# A minibinder against a DUF6950 protein

The target was a DUF6950 domain-containing protein from Rhizobiaceae, possibly a single domain of a longer chain. Its site spanned helices and loops near the N-terminus, mixing nonpolar patches with charged side chains and accessible backbone.

Target sequence: MLETFLAEASRSPLIWGVNDCAMMLANWWMHRHGVDPALHLRGVYSTELECLALVGGSGGILALVDQIASRTGARPVAYPIAGDIGVIEVHGQQFAAIMAPTGRWMVKASRGMAGYRCGHLKAWSV

Starting binder, 90 residues: QKRFEVSKEKAELYKRGGRLLRYLGEKGAKGSENEEELEKKFKEFKKVAKELIKELKKKGNKYLLRLFEIQLKRYPNPKDIAEQYLKLVQ

Computed backbone of the complex, before any changes:
């Protein structure tokens, strides 16, 4: 399930408000648990500029993901495993990411997916 | 990595689906809309989702296809959408 999800996410076109960096985590939760943790955000934004405004208004990507995870009941973990979600920092920027079986944090990008071997600011069990 | 393969028409269909879902959540949670109007909007959402599923099957995009299938299965009535929305905004 996870490998197929990540492979198909990598091949899917980027659609702001549907499968972007933050929504990818919500979509993965839906695949695992059958509940949409970002239902309240569906239709709220549909462009990159609108997404950045939402993220900024929430206090950043970590703040946004932490709030959603808390309301959804996602358990924080210190040692994430494949399929867990997290927020990482790369080159001074925060990204929402999914832990791949390879041990890389996978981030949805405009041209597919980027994978990083790095620590995390916070992670949650999925 | 062909994000540019998404046509403008298909992008607007995704956006329309999202706006319908938001409308159902917001109006349903408030309880201010009559039940008939919410049912009409829910039928529109299902129509948009089914159209997207048809297009995604053509392209072989199981990831996005499954998302809409899960939403249709998980939220069979407009009040199910409203219930989830309320949980997330509190």
């Amino acid at each position: 399930m996870l490998e197929t999800f990540l492979a198909e996410a990598s091949r899917s076109p980027l659609i702001w408000g549907v499968n972007d960096c933050a929504m990818m985590l919500a979509n993965w939760w839906m695949h695992r648990h059958g509940v949409d943790p970002a239902l309240h955000l569906r239709g709220v934004y549909s462009t990159e500029l609108e997404c950045l405004a939402l993220v900024g208004g929430s206090g950043g990507i970590l703040a946004l993901v932490d709030q959603i995870a808390s309301r959804t009941g996602a358990r924080p973990v210190a040692y994430p495993i494949a399929g867990d979600i997290g927020v990482i920092e790369v080159h001074g920027q925060q990204f929402a990411a999914i832990m791949a079986p390879t041990g890389r944090w996978m981030v949805k990008a405009s041209r597919g997916m980027a994978g990083y071997r790095c620590g995390h600011l916070k992670a949650w069990s999925v | 990595q062909k994000r540019f393969e998404v046509s403008k028409e298909k992008a607007e269909l995704y956006k329309r689906g999202g706006r319908l879902l938001r409308y159902l959540g917001e109006k349903g949670a408030k309880g201010s809309e009559n039940e008939e109007e919410l049912e009409k909007k829910f039928k529109e959402f299902k129509k948009v989702a089914k159209e997207l599923i048809k297009e995604l099957k053509k392209k072989g995009n199981k990831y996005l296809l499954r998302l809409f299938e899960i939403q249709l299965k998980r939220y069979p009535n407009p009040k199910d959408i409203a219930e989830q929305y309320l949980k997330l905004v509190q």

Every structure and outcome described here came from computational prediction and assessment of the interface, not from measurement. All substitutions were in the binder, and each variant was built on and compared with the best design so far.

## Helix 4 and the N-terminal loop

I81S replaced a helix 4 isoleucine that lay against target Leu39. It was predicted to be strongly deleterious, and no reliable binding mode emerged. Small, polar serine probably could not supply the same nonpolar packing, whether against the target or within the binder.

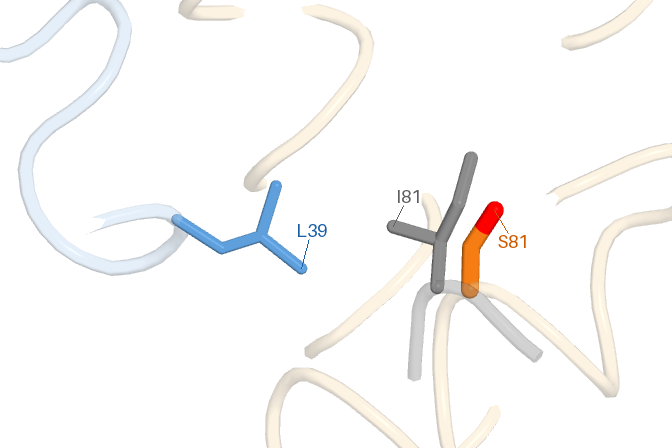
I81S near target Leu39, with the old side chain gray, the new one orange and the target blue. These views use one predicted model apiece and draw its polar contacts as dashes; the text goes by what most predictions agree on, which may be fewer bonds.

Q1W enlarged the terminal glutamine, which had no consistent partner. Predicted binding was weaker. Trp1 reached target Arg111 and binder Lys15 gained a salt bridge to target Glu50, but contacts with target Glu8, Ile15 and Gly34 were lost. The new contacts may have come at the expense of fit elsewhere.

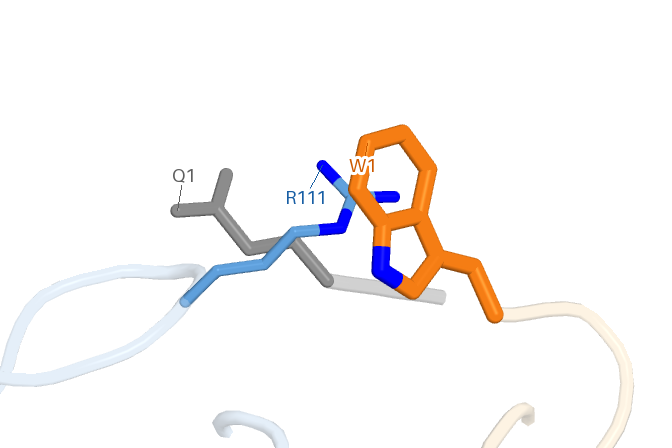
Q1W with target Arg111, the old binder overlaid on the new pose.

R22K+L88V+V89R altered Arg22, which touched target Val44; Leu88, which met target Pro37, Leu39 and His40; and Val89, also against His40. The variant came out far behind in the prediction, without a credible pose. A shorter side chain at 88 and a charge at 89 may have spoiled the packing around His40.

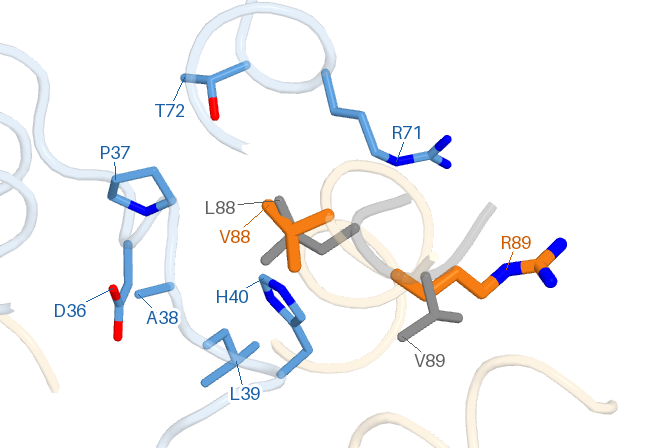
L88V and V89R near target Pro37, Leu39 and His40.

In R3F+L67N+Q84H, the outgoing Arg3 grazed target Pro13, Leu67 rested against target Asn27 and Met30, and Gln84 hydrogen-bonded to the backbone of target Asp36 beside Leu39. Predicted binding was improved, and this became the best design so far. Phe3 nestled among target Arg11, Ser12, Pro13 and Arg111, Asn67 added a hydrogen bond to Asn27, and His84 kept the glutamine's contacts, although binder Tyr75 lost its bond to Asp36. Aromatic rings pack well against proline and arginine, and amides pair readily, so either change may have helped.

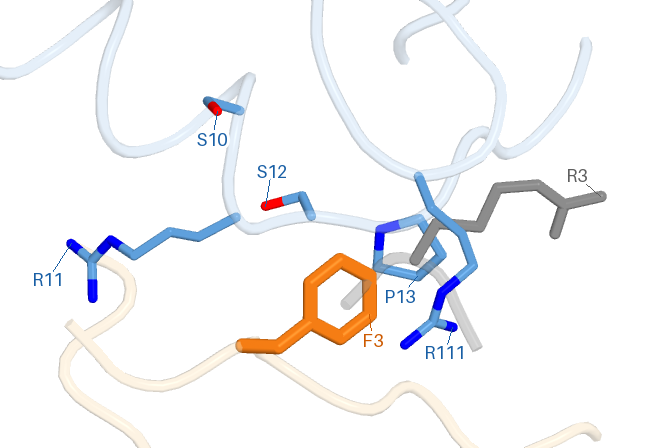
R3F with target Arg11, Ser12, Pro13 and Arg111, the old binder overlaid on the new pose.

## Helices 1 and 3 and the flanking loop

K15L+R66V+N67K changed Lys15, hydrogen-bonded to the backbone of target Ser46; Arg66, against target His31; and Asn67, bonded to target Asn27. The combination was predicted to diminish binding sharply, and the complex could not be modelled with confidence. Leucine cannot donate a side-chain hydrogen bond, and valine has little reach and suits helices poorly; either might have contributed.

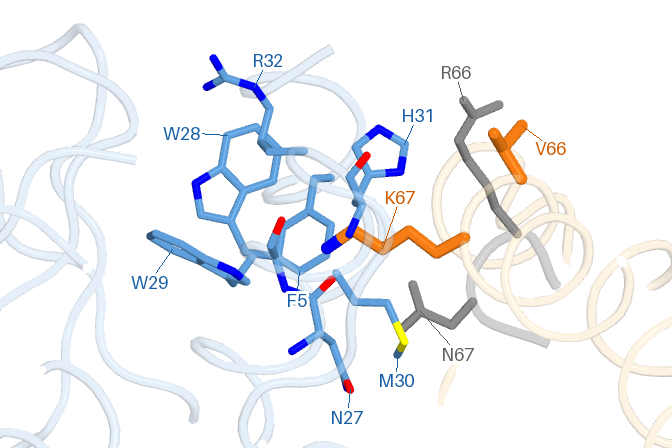
N67K and R66V near target Asn27, Met30 and His31, overlaid on the earlier pose.

F3Y+F4Q+L21Y involved Phe3 in its niche by target Pro13, Phe4 against target Glu8 and Arg11, and Leu21 against target Leu39 and Arg42. Predicted binding was much weaker, with no dependable placement. Tyrosine may have been too bulky at 21, or its hydroxyl unwelcome at 3.

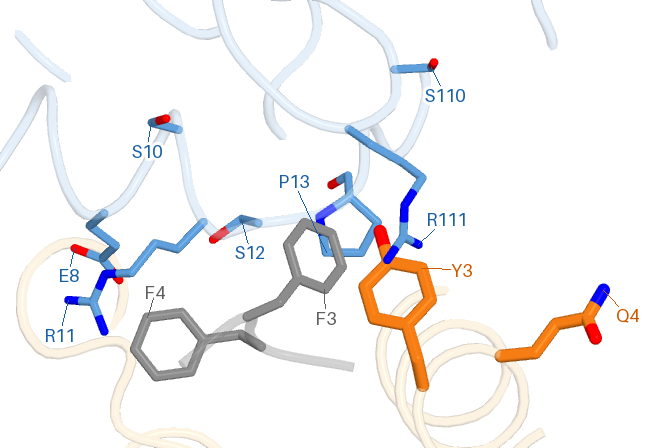
F3Y and F4Q near target Glu8, Arg11 and Pro13, overlaid on the earlier pose.

Y63F+L64R+I70R fell within helix 3, where Tyr63 contacted target Thr4, Phe5, Glu8 and His31, Leu64 made a backbone hydrogen bond to Glu8, and Ile70 covered target Met30 and Gly34. The variant fell far behind in the prediction and found no convincing pose. Putting charges in place of aliphatic side chains plausibly disrupted packing.

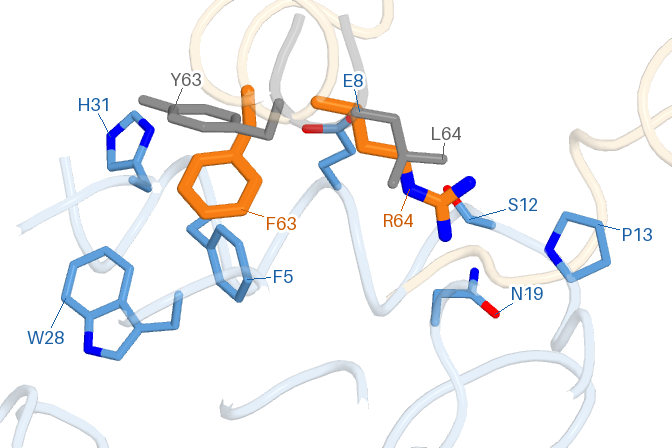
Y63F and L64R near target Phe5, Glu8 and His31, overlaid on the earlier pose.

Q1E+L21E+K62Q exchanged Gln1 and Lys62, which only brushed target Arg11 and Glu8 respectively, along with Leu21 against target Leu39 and Arg42. Predicted binding was greatly reduced. The binder adopted another pose, in which none of the new residues held a stable contact. A carboxylate facing Leu39 was a likely cause, despite the nearby arginine.

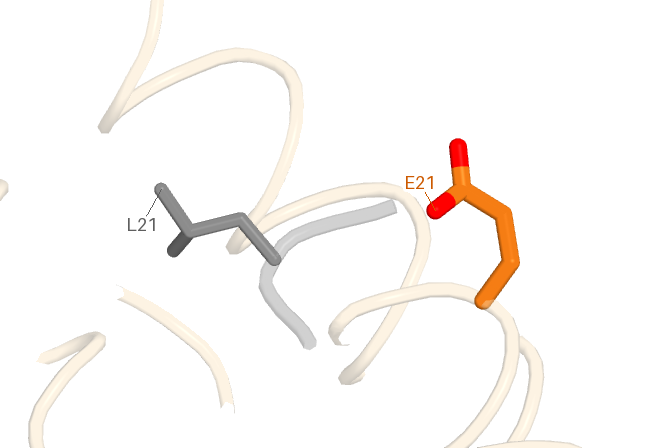
L21E, with the old binder overlaid on the new pose and no target residue near enough to draw.

F3K+F4Y+N67F replaced the phenylalanines flanking target Arg11 and the asparagine bonded to target Asn27. It was predicted to be highly deleterious, leaving the binder's placement uncertain. The ring at 3 was gone, and a ring at 67 may have crowded a space that had accepted leucine and asparagine.

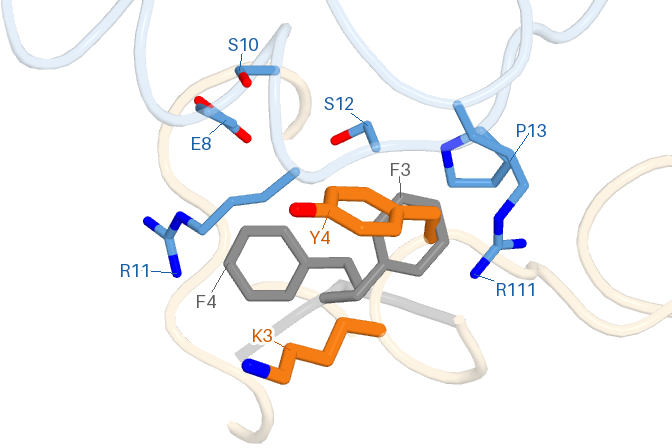
F4Y and F3K near target Arg11, Pro13 and Arg111, overlaid on the earlier pose.

K62E reversed the charge of a lysine at the start of helix 3 that scarcely met target Glu8. It was predicted to be beneficial and was carried forward. Glu62 hydrogen-bonded to Glu8 through its backbone, as Lys62 had in the starting design. Charge pairing with Glu8 could not explain the gain; glutamate may instead have steadied the helix, whose N-terminal end favors negative charge.

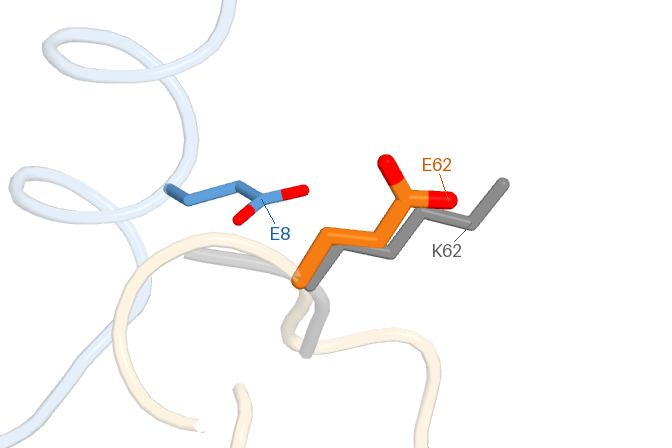
K62E with target Glu8.

## Around target Pro13, His31 and Leu39

F3V+R22I+R74P changed Phe3 by target Pro13, Arg22, now bonded to the backbone of target Gly43, and Arg74 against target Val35. Predicted binding dropped steeply, and no trustworthy complex formed. Isoleucine could not reproduce the arginine's hydrogen bond, and proline may have distorted helix 3.

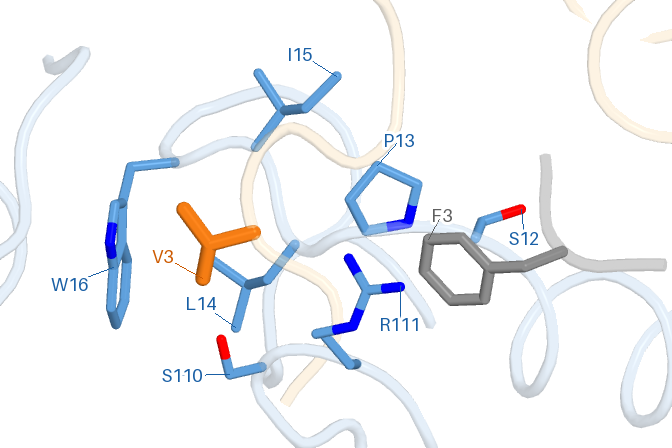
F3V near target Ser12, Pro13 and Arg111, overlaid on the earlier pose.

F3W+R66H+Q71M substituted Phe3 in the same niche, Arg66 against target His31, and Gln71, hydrogen-bonded to target Asp36. The prediction put this variant far behind. His66 bonded to His31 and Met71 touched target Met30, but Trp3 had no lasting contact, and binder residues 4 to 6 lost interactions with target Arg11, Arg111 and Pro13. The larger ring may have dislodged the loop.

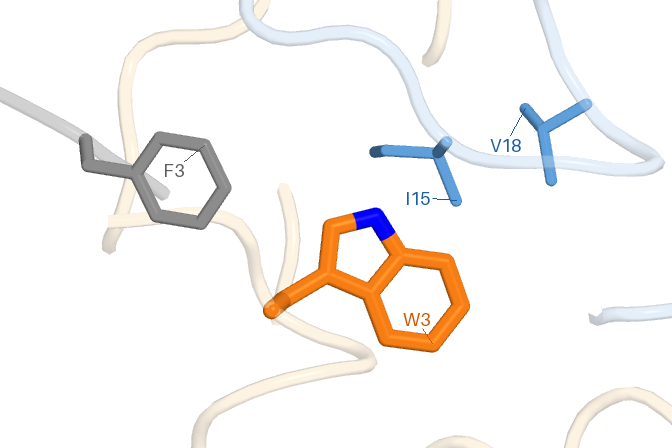
F3W with target Ile15 and Val18, the old binder overlaid on the new pose.

I81P returned to Ile81, by now only in glancing contact with target Leu39. It was predicted to diminish binding severely and gave no reliable pose. Together with the serine result, this suggested that Ile81 supported the binder's own structure, which a helix-breaking proline would disturb.

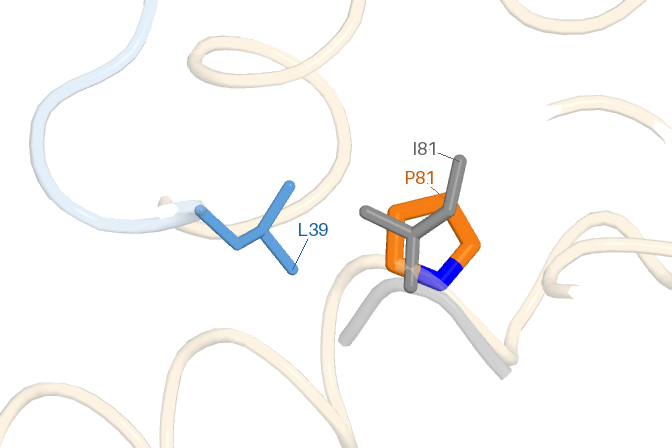
I81P near target Leu39, overlaid on the earlier pose.

F3K+Y63E+R74H replaced Phe3 by target Pro13, Tyr63 against target Phe5, Glu8 and Ala9, and Arg74 against target Val35. Predicted binding was far weaker. Glu63 hydrogen-bonded to target Ser12 and His74 to the backbone of target Gly34, but Lys3 found no steady partner. Binder Phe4 lost its backbone pairing with target Arg11, and binder Glu5 its salt bridge to target Arg111. The new polar contacts apparently did not compensate for the loosened loop and missing rings.

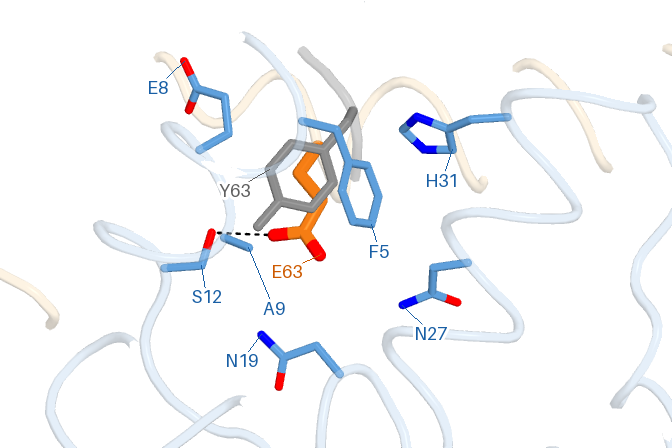
Y63E with target Phe5, Glu8, Ala9 and Ser12.

L88P acted on the leucine lying against target Pro37, Leu39 and His40, whose backbone bonded to target Arg71. It was predicted to be strongly deleterious, with no well-defined complex. Like valine earlier, proline lacked leucine's reach, and it probably also deformed helix 4.

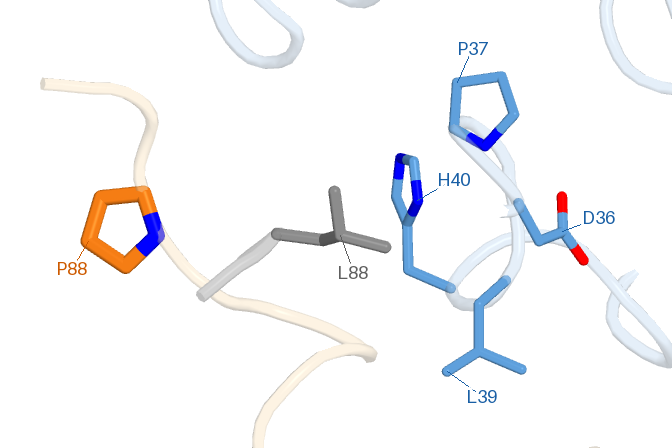
L88P near target Pro37, Leu39 and His40, overlaid on the earlier pose.

F3N+G18A+L64K altered Phe3 by target Pro13 and two marginal contacts: Gly18 near target Arg42 and Gly43, and Leu64 near target Asn19 and Asn27. Predicted binding was much reduced, and the pose was unresolved. Loss of the ring, crowding at 18 or a charge at 64 could each have been responsible.

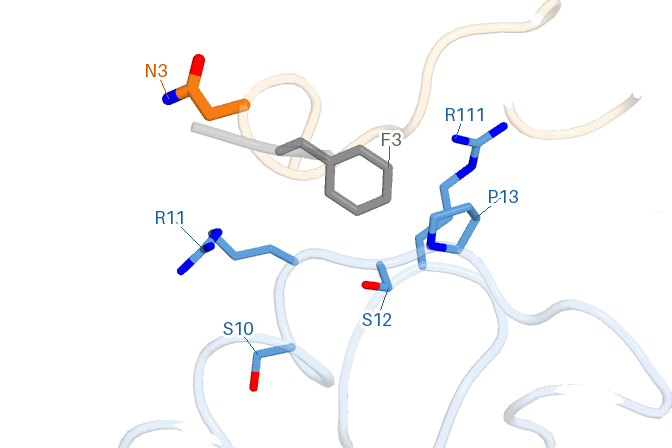
F3N near target Arg11, Ser12, Pro13 and Arg111.

## Helix 3 and the target's Val35–Asp36 loop

F4V+R66K+Q71Y changed Phe4, which touched target Arg11 and paired with its backbone; Arg66, against target His31; and Gln71, bonded to target Asp36. The set was predicted to boost binding and became the best design so far. Val4 retained the backbone pairing and Lys66 the His31 contact. Tyr71 lay against target Met30 and Asp36 while hydrogen-bonding to Asp36 and target Arg42. A ring tipped with a hydroxyl suited this mixed surface and may explain the gain, though it was never tested alone.

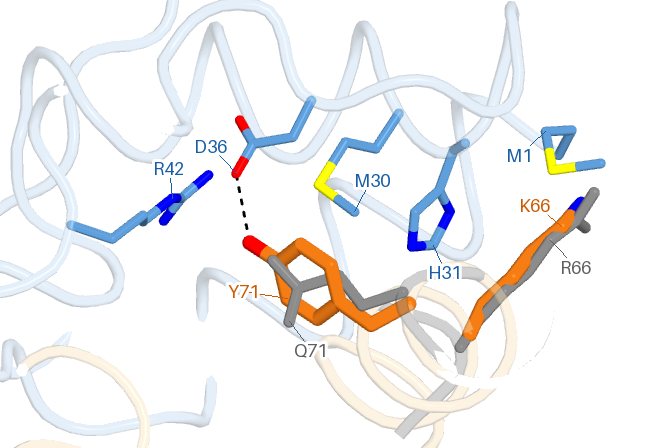
Q71Y and R66K with target Met30, His31, Asp36 and Arg42.

E5Y+R74M+Q90M replaced Glu5, salt-bridged to target Arg111; Arg74, against target Val35; and Gln90, whose backbone bonded to target Arg71. The variant came out behind in the prediction. Both methionines preserved the earlier contacts, while Tyr5 made a hydrogen bond to Arg111. Giving up the charge pair was the likeliest cost.

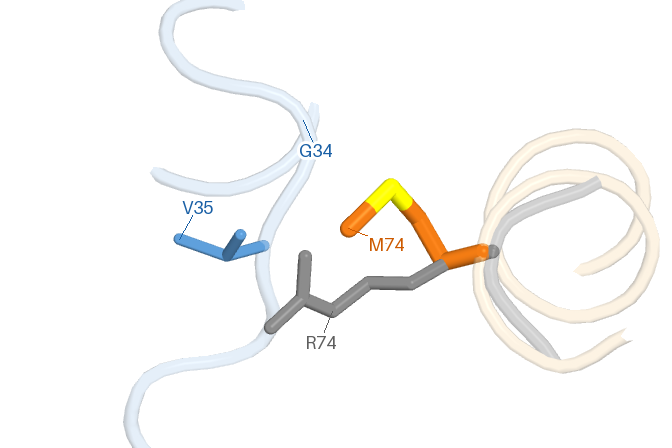
R74M with target Gly34 and Val35.

## The interface as a whole

The best design overall carried R3F+F4V+K62E+R66K+L67N+Q71Y+Q84H, and its predicted binding was far stronger than the starting design's, with a confidently modelled interface.

Final sequence: QKFVEVSKEKAELYKRGGRLLRYLGEKGAKGSENEEELEKKFKEFKKVAKELIKELKKKGNEYLLKNFEIYLKRYPNPKDIAEHYLKLVQ

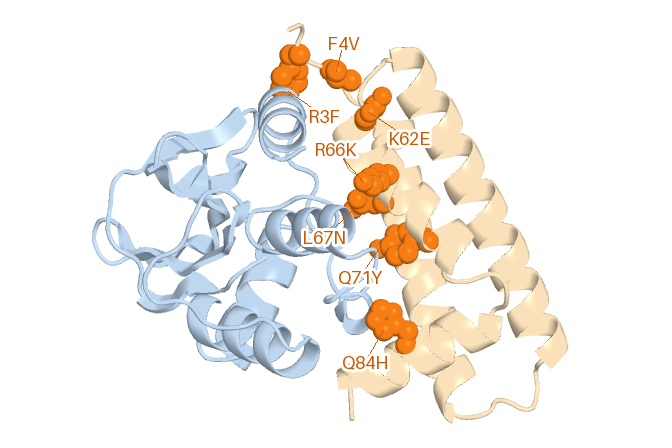
The final complex, with the target pale blue, the binder pale orange and side chains that differ from the start as orange spheres.

The predictions favored a binder loop laid along target Arg11 and Pro13, with phenylalanine at 3, backbone pairing at 4 and glutamate at 5 facing target Arg111. In helix 3 they favored glutamate at 62, tyrosine at 63, a long basic residue at 66, asparagine at 67 facing target Asn27, isoleucine at 70 and tyrosine at 71 reaching target Asp36 and Arg42. Around target Leu39 and His40, they favored keeping binder Leu21, Ile81, Leu88 and Val89 aliphatic, while binder Lys15, Arg22 and His84 supplied hydrogen bonds to the target's backbone.

They disfavored helical prolines, serine at 81, tryptophan at 1, and variants that put charges into nonpolar contacts or replaced Phe3. Because most substitutions came in groups, only the preferences at positions 1, 62, 81 and 88 rested on single changes.